Student: The target is agkistrodotoxin, a neutral phospholipase A2 from Gloydius halys: NLLQFNKMIKEETGKNAIPFYAFYGCYCGGGGQGKPKDGTDRCCFVHDCCYGRLVNCNTKSDIYSYSLKEGYITCGKGTNCEEQICECDRVAAECFRRNLDTYNNGYMFYRDSKCTETSEEC

The starting antibody Fv is: VH: QVQLQQSGPRLVRPSQTLSLTCAISGDIASMWGSTLNWIRQSPSRGLEWLGYTVVGSPGLNDYAVSVKSRITVNPDTSRNQFTLQLNSVTPEDTALYYCARKKRGGGLDYWGQGTLVTVSS VL: QSALTQPASVSGSPGQSITISCTGTSSDVVDIDEASWYQQHPDKAPKVLLYYVNKRASGVSSRFSGSKSGNTASLTISGLQAEDQADYHCSSFPTPFTIVFGGGTKLTVL

Co-folded model of the target and the binder:
């Protein structure tokens, strides 16, 4: 669920998901229009697309099994939904880690009204 | 589905503390990252925003400048209750008090039922 | 002294269209591109109609539409009906976390 995802984000990046990733760019934390602002925002775009493919799953609330070992995330056994949600979250958290060097504080509380470019498709 | 249920006193005397509670019921995990906002309404001032707290990160909160010195928005220890404390009230604090949720990408889409608070001797 | 100015009242007859304005006093203080509109019947909580100027909330009739020009957002109600008689509030977000409201507009359906 989102609390588990928040923990993954903190472990991978050292930043709390709220506020550092919950309102970032055009795709992080909700919302979903326009062109991703940067690599971090693209992580969120891909994550949104990943959740979107799980049409019969409760992606925000379903609790999955996972482990953290020295910054490495491993998704555990569960239902098909649980395993796939965990993989979406794991990939996104690792993507945030890889994009830390370009994280832009100016996008941390980005206004949705500024996301006016043509929306990308998954 | 999420509902916001309010509770609190109808009458408070001047100089006392007004304490109101907003309880979240339903799928609270879907509320994480949203803000819970306190808003009051009176005939003379209309709708007035008082403050917010972030569901899931209660240390992230702030208040309207006009009331900040007298107001505390407290998260619940169980993550599903939020309390507004307004200190040193006067009759000008008489109003209908609401809690309301805002998520990113939307307006204030869930509102509590409102609590009418009268401040008088 | 709200940062958003609305007319105190408007009126219209059934079947007509009416428009309610919401004007920011300064673009430095209020981003009209984030304007939202709320309908409030007597003794009820406000209900969101529109957000981001022209996006309808779930379940809201297409009779409600929004637009902007300059520093003014507008709510238009077409095909006016008796149940549209209510108070209408605009809001915007000076920061992502703070909210300002207009003074409200009382719509009377004659």
């Amino acid at each position: 669920n989102l609390l588990q995802f928040n923990k993954m984000i903190k472990e991978e990046t050292g930043k709390n998901a709220i506020p550092f990733y919950a309102f970032y760019g055009c795709y992080c934390g909700g919302g979903g229009q326009g062109k991703p602002k940067d690599g971090t925002d693209r992580c969120c775009f891909v994550h949104d697309c990943c959740y979107g493919r799980l049409v019969n799953c409760n992606t925000k609330s379903d609790i999955y099994s996972y482990s953290l070992k020295e910054g490495y995330i491993t998704c555990g056994k569960g239902t098909n939904c649980e395993e796939q949600i965990c993989e979406c979250d794991r990939v996104a958290a690792e993507c945030f880690r890889r994009n830390l060097d370009t994280y832009n504080n100016g996008y941390m509380f980005y206004r949705d009204s500024k996301c006016t470019e043509t929306s990308e498709e998954c | 589905q999420v509902q916001l249920q309010q509770s609190g006193p109808r009458l408070v005397r001047p100089s006392q503390t007004l304490s109101l509670t907003c309880a979240i019921s339903g799928d609270i995990a879907s509320m994480w990252g949203s803000t819970l906002n306190w808003i009051r309404q009176s005939p003379s001032r209309g709708l007035e925003w008082l403050g917010y707290t972030v569901v899931g990160s209660p240390g992230l909160n702030d208040y309207a400048v006009s009331v900040k010195s007298r107001i505390t928005v407290n998260p619940d220890t169980s993550r599903n209750q939020f309390t507004l404390q307004l200190n040193s009230v006067t009759p000008e604090d008489t109003a209908l008090y609401y809690c309301a949720r805002k998520k990113r990408g939307g307006g204030l889409d869930y509102w509590g039922q409102g609590t009418l608070v009268t401040v008088s001797s | 002294q709200s940062a958003l100015t609305q007319p105190a009242s408007v009126s219209g007859s059934p079947g007509q269209s009416i428009t309610i304005s919401c004007t920011g006093t300064s673009s430095d203080v209020v981003d009209i591109d984030e304007a939202s509109w709320y309908q409030q019947h007597p003794d009820k909580a406000p209900k969101v109609l529109l957000y981001y100027v022209n996006k309808r909330a779930s379940g809201v009739s297409s009779r409600f539409s929004g637009s902007k020009s300059g520093n003014t957002a507008s709510l238009t109600i077409s095909g006016l009906q008796a149940e549209d008689q209510a108070d209408y509030h605009c809001s915007s977000f000076p920061t992502p976390f703070t909210i300002v409201f207009g003074g409200g507009t009382k719509l009377t359906v004659l």

Where do they meet?

Tutor: The site includes the target's hydrophobic L3, I18, P19, F23 and F109, a glycine-rich loop spanning G25 to G32, and the polar stretch R111, D112 and S113. Numbering is sequential along each chain. Every structure and binding outcome here is a prediction from modelled interfaces, with nothing measured. Each trial modifies the best design so far, the baseline.

Student: What happens with heavy-chain S57V/L60W and light-chain F97V?

Tutor: The old residues touch target I18, P19 and the F23–F109 pair, respectively. The trial scores far below the baseline. No reliable binding pose emerges, so the responsible swap is unclear.

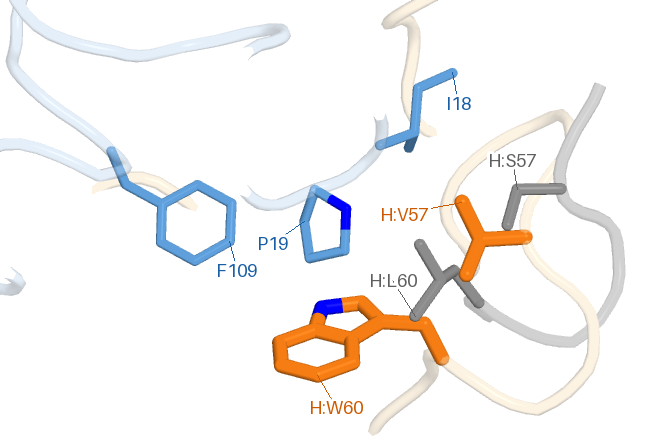
Heavy-chain S57V/L60W near target I18, P19 and F109, with old side chains gray, new ones orange and target residues blue. In every panel, a dashed line is a polar contact in that particular model; a bond that most other predictions lack is treated as absent in the text.

Student: And heavy-chain A29F/G105R?

Tutor: The alanine grazes target L2, K60 and S61, and the glycine's backbone hydrogen-bonds to target D112. This scores far above the baseline and replaces it. Phenylalanine rests against target L3 and S61. Arginine forms a salt bridge with target D112 and hydrogen-bonds to the backbone of C26, C28, G30 and G31. Its long, positive side chain probably suits the loop's carbonyls, though either swap could supply the gain.

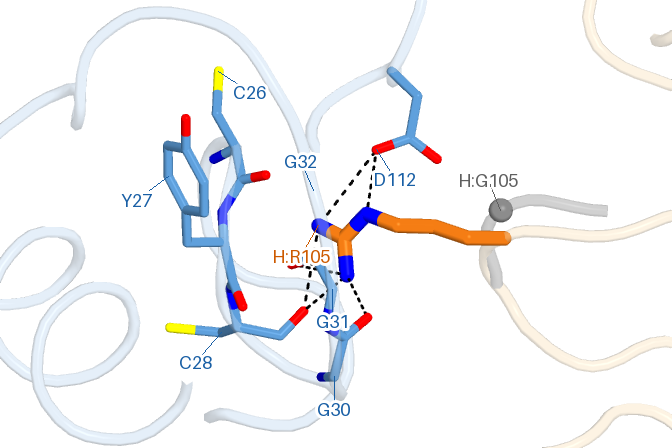
Heavy-chain G105R with target C26, C28, G30, G31 and D112.

Student: What about heavy-chain G33N/G56I/R105D?

Tutor: Both glycines skim target I18, while the arginine links the loop and D112. The result is far below the baseline. Asparagine bonds to target G29's backbone and isoleucine meets I18, but aspartate loses the loop bonds and puts negative charge beside D112. Repulsion plausibly contributes.

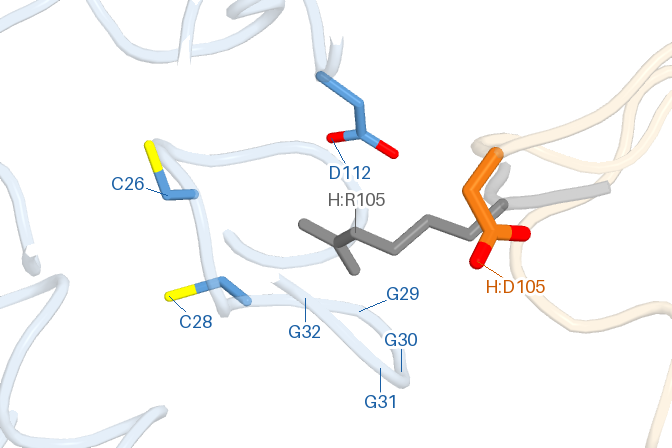
Heavy-chain R105D with target C26, C28, G30, G31 and D112.

Student: How does heavy-chain R104K fare?

Tutor: This arginine pairs with target D112, lies against F23 and hydrogen-bonds to the backbone of F23, Y24, G25, C28 and Y110. Lysine scores below the baseline. It keeps the salt bridge, but its backbone bonds reach only target F23 and G25. A single amine may span this pocket less well.

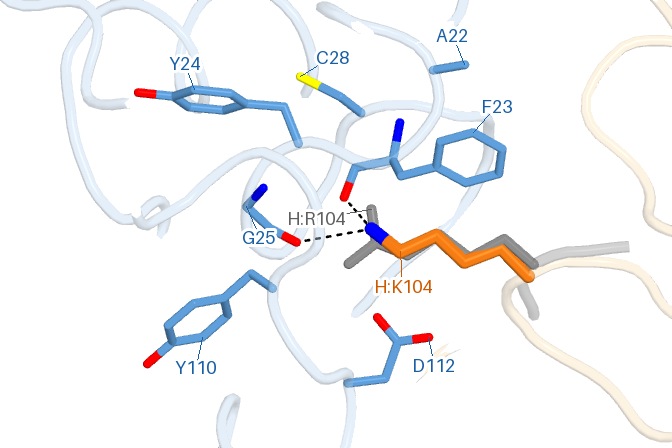
Heavy-chain R104K with target F23, Y24, G25, C28, Y110 and D112.

Student: And light-chain E34R/F93W?

Tutor: The glutamate pairs with target R111 and hydrogen-bonds to D112 and S113; the phenylalanine's backbone bonds to R111. Together the swaps score far below the baseline, leaving no dependable pose. Repulsion from target R111 is a reasonable guess, as is crowding by tryptophan.

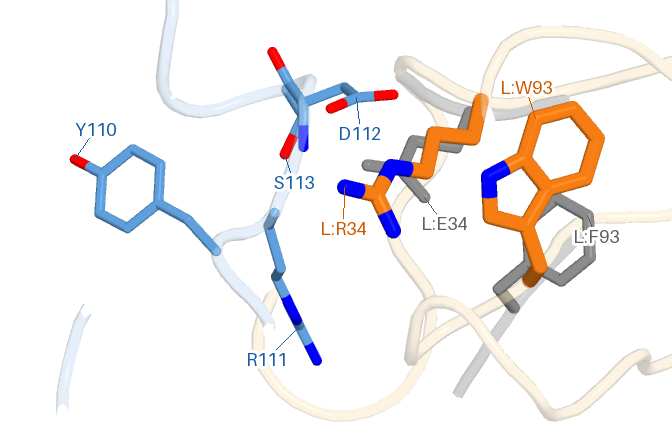
Light-chain E34R/F93W with target R111, D112 and S113.

Student: What does heavy-chain S57M do?

Tutor: Serine sits against target I18. The swap scores below the baseline. Methionine also reaches target P19, but heavy-chain R104 and R105 each lose a backbone bond, which may outweigh the added contact.

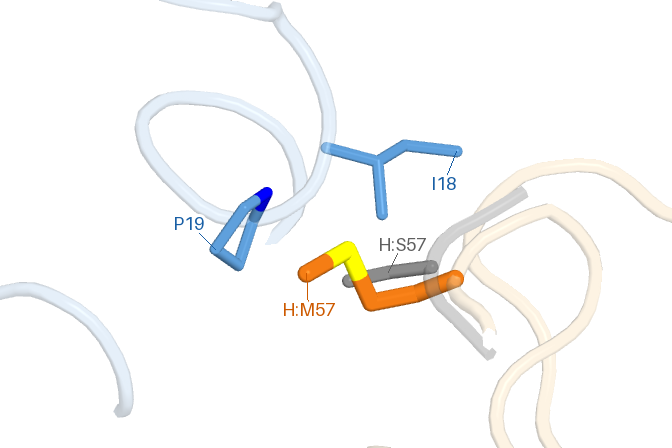
Heavy-chain S57M with target I18 and P19.

Student: How about heavy-chain W32Y/G33A with light-chain F93L?

Tutor: Tryptophan contacts target L3 and I18, glycine brushes I18 and F23, and phenylalanine's backbone bonds to R111. This trial scores above the baseline, and all three swaps carry forward. Tyrosine and leucine preserve those contacts, while alanine settles against target I18 and F23. Its methyl may fill a small hydrophobic gap, but its effect isn't isolated.

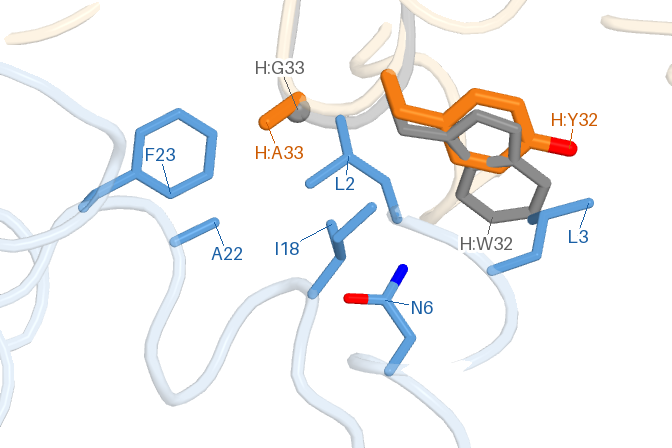
Heavy-chain W32Y/G33A with target L3, I18 and F23.

Student: And heavy-chain V54F?

Tutor: Valine leans on target F23. Phenylalanine scores far below the baseline. It adds target I18, but heavy-chain A33 loses both I18 and F23, suggesting that the ring crowds out its neighbor.

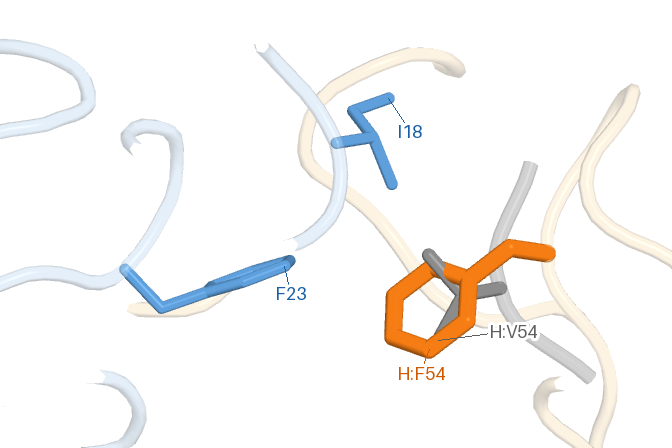
Heavy-chain V54F with target I18 and F23.

Student: What comes of light-chain P94E/F97M?

Tutor: Proline's backbone bonds to target R111, and phenylalanine covers F23 and F109. The pair lands far below the baseline. Those contacts persist, but light-chain E34 loses its salt bridge to target R111. Losing proline's rigidity or the aromatic ring might unsettle the fit.

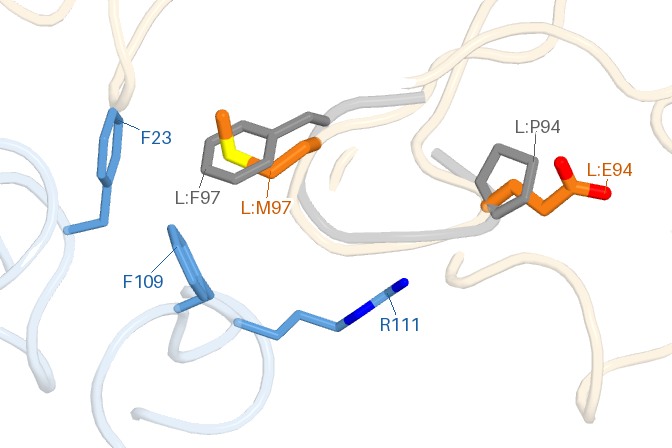
Light-chain P94E/F97M with target F23, F109 and R111.

Student: And light-chain L93Q/T95Q/P96W?

Tutor: Leucine's backbone bonds to target R111, threonine hardly reaches it, and proline touches F109 and R111. This scores below the baseline. The glutamines change little, while tryptophan contacts target F23 and F109. Light-chain F97 loses target F109 and light-chain P94 loses its bond to R111, perhaps through crowding.

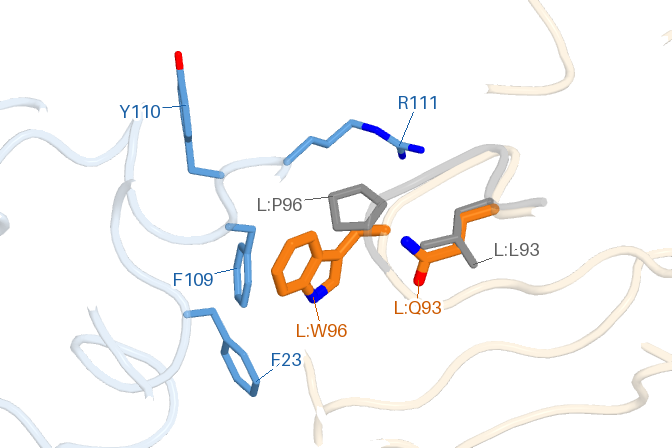
Light-chain L93Q/P96W with target F23, F109 and R111.

Student: What about heavy-chain A33Y/G56I/R105T?

Tutor: Alanine touches target I18 and F23, glycine grazes I18, and arginine holds the loop and D112. The combination scores far below the baseline. Tyrosine hydrogen-bonds to target N6 and isoleucine meets I18, but threonine offers only a hydrogen bond to D112. Lost loop contact is a likely cost, though the other swaps may share the blame.

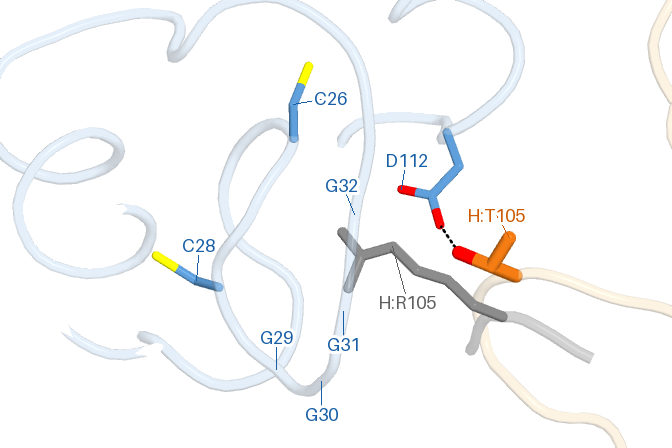
Heavy-chain R105T with target C26, C28, G30, G31 and D112.

Student: How does heavy-chain R104W compare?

Tutor: Here arginine pairs with target D112 and bonds to the backbone of F23, G25, C28 and Y110. Tryptophan scores about level with the baseline. It gives up those polar interactions and lies against target F23 and F109, so aromatic packing may compensate.

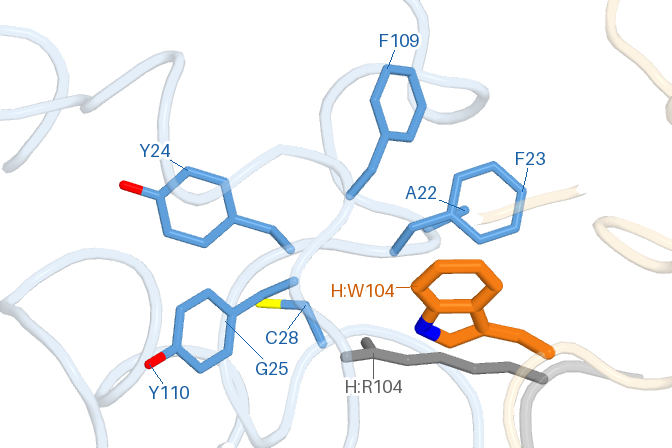
Heavy-chain R104W with target F23, G25, C28, F109 and Y110.

Student: And light-chain P96A?

Tutor: Proline rests on target F109 and R111. The trial roughly ties the baseline. Alanine scarcely reaches either, suggesting that this packing contributes little.

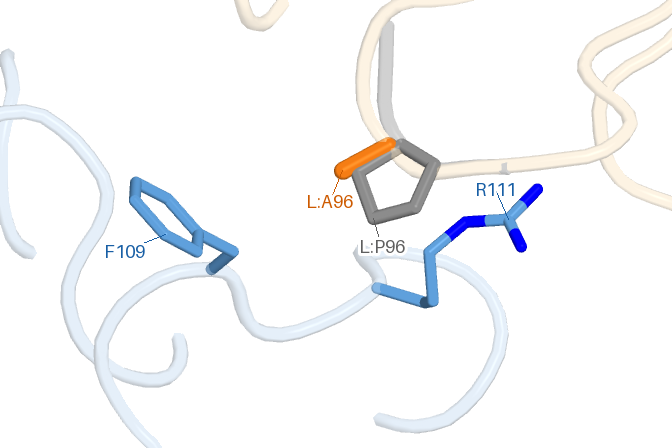
Light-chain P96A with target F109 and R111.

Student: What happens with heavy-chain Y32F/G56L/R105M?

Tutor: Tyrosine contacts target L3 and I18, glycine skims I18, and arginine bonds to the loop and D112. This scores about the same as the baseline. Phenylalanine adds target L2, leucine meets I18, and methionine lies along G32, Q33, D112 and C115. The added packing may offset the lost salt bridge and loop bonds.

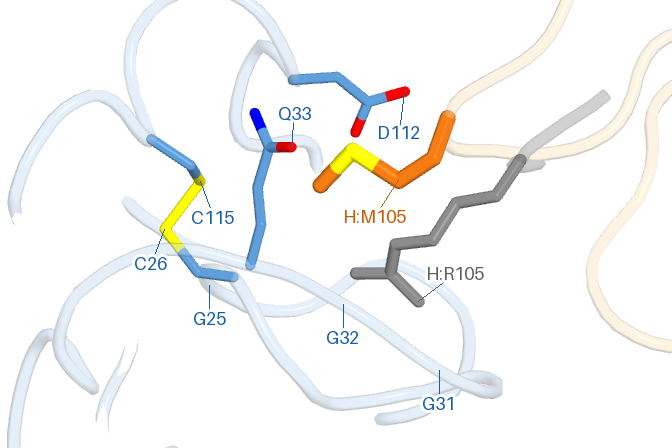
Heavy-chain R105M with target G32, Q33, D112 and C115.

Student: And heavy-chain V54W/V55I with light-chain E34I?

Tutor: The first valine touches target F23, the second grazes I18, and glutamate engages R111 and S113. The trial falls far below the baseline. Tryptophan spreads over target I18, A22 and F23 as heavy-chain A33 loses contact, and both isoleucines remain marginal. Crowding and the missing salt bridge could each matter.

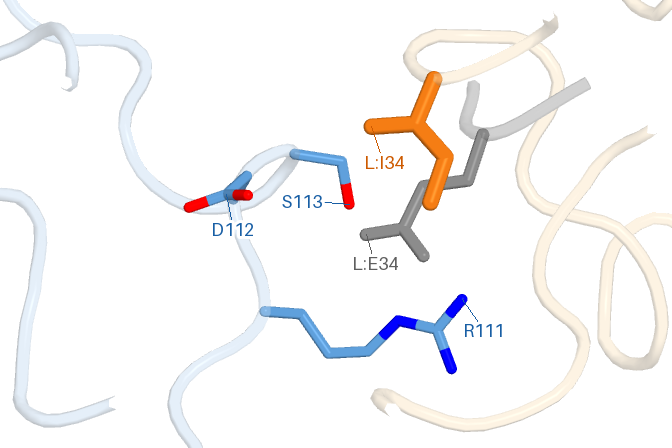
Light-chain E34I with target R111, D112 and S113.

Student: What about heavy-chain R104K with light-chain D31N/T98V?

Tutor: Arginine bonds to the target backbone and D112, aspartate engages R111 and S113, and threonine has no consistent contact. This scores roughly even with the baseline. Lysine again keeps target D112 with fewer backbone bonds, asparagine keeps only S113, and valine stays uninvolved. The contacts don't explain why lysine is tolerated this time.

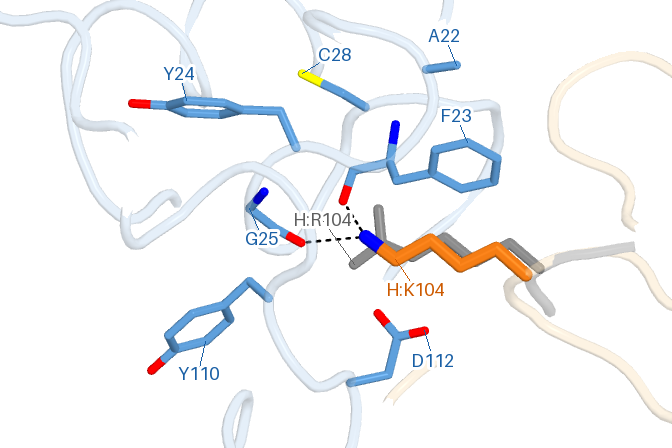
Heavy-chain R104K with target F23, G25, C28, Y110 and D112.

Student: And heavy-chain L36I?

Tutor: Leucine makes no lasting contact with the target. The swap scores above the baseline and is kept. Isoleucine makes none either, but heavy-chain F29 gains target N1, and heavy-chain Y32 trades target L3 for L2 and A22. Repacking within the antibody may shift their loop, though similar changes accompany trials without gains.

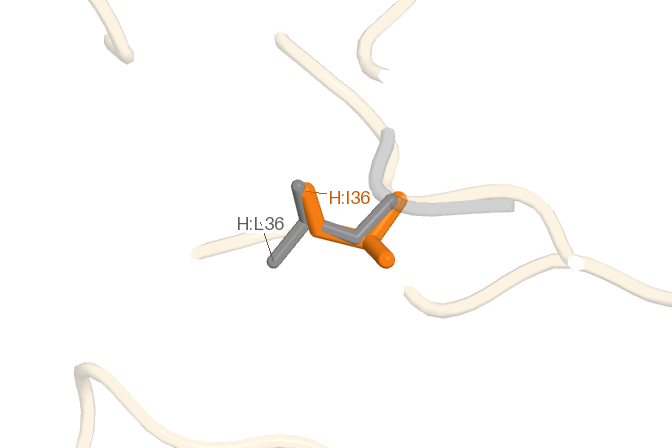
Heavy-chain L36I, with no target residue close enough to draw.

Student: Which design is best overall?

Tutor: The one with heavy-chain A29F/W32Y/G33A/L36I/G105R and light-chain F93L. It scores far above the start, with a confidently predicted interface: VH: QVQLQQSGPRLVRPSQTLSLTCAISGDIFSMYASTINWIRQSPSRGLEWLGYTVVGSPGLNDYAVSVKSRITVNPDTSRNQFTLQLNSVTPEDTALYYCARKKRRGGLDYWGQGTLVTVSS VL: QSALTQPASVSGSPGQSITISCTGTSSDVVDIDEASWYQQHPDKAPKVLLYYVNKRASGVSSRFSGSKSGNTASLTISGLQAEDQADYHCSSLPTPFTIVFGGGTKLTVL

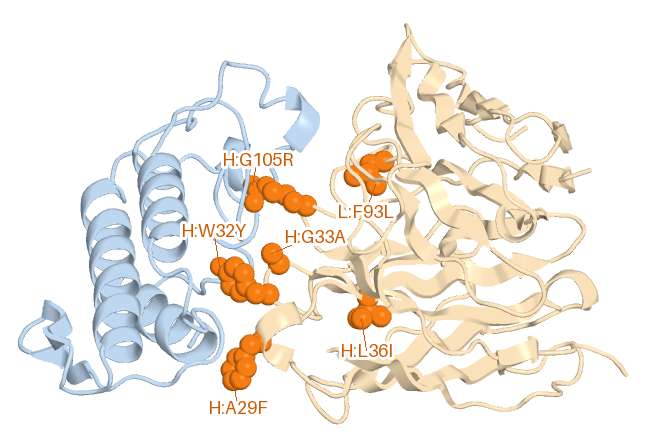
The final complex, with the target pale blue, the binder pale orange and side chains that differ from the start as orange spheres.

Student: So what does this target want from a binder?

Tutor: The predictions favor long side chains at heavy-chain 104 and 105, where arginines join the target's loop backbone to D112. Positive charge isn't indispensable: tryptophan at the former holds level, as does methionine at the latter alongside other swaps. Designs with aspartate or threonine at heavy-chain 105 fare poorly.

Across the target's hydrophobic surface, they favor aromatics at heavy-chain 29 and 32, compact heavy-chain A33 and V54, and light-chain F97, with heavy-chain I36 away from the interface. Around target R111 and S113, they favor keeping acidic light-chain E34 and the backbone bond from light-chain P94. Several of these preferences rest on combined swaps.

The clearest thing to avoid is extra bulk at heavy-chain 54 or 57, where added contacts come with losses elsewhere and weaker predicted binding.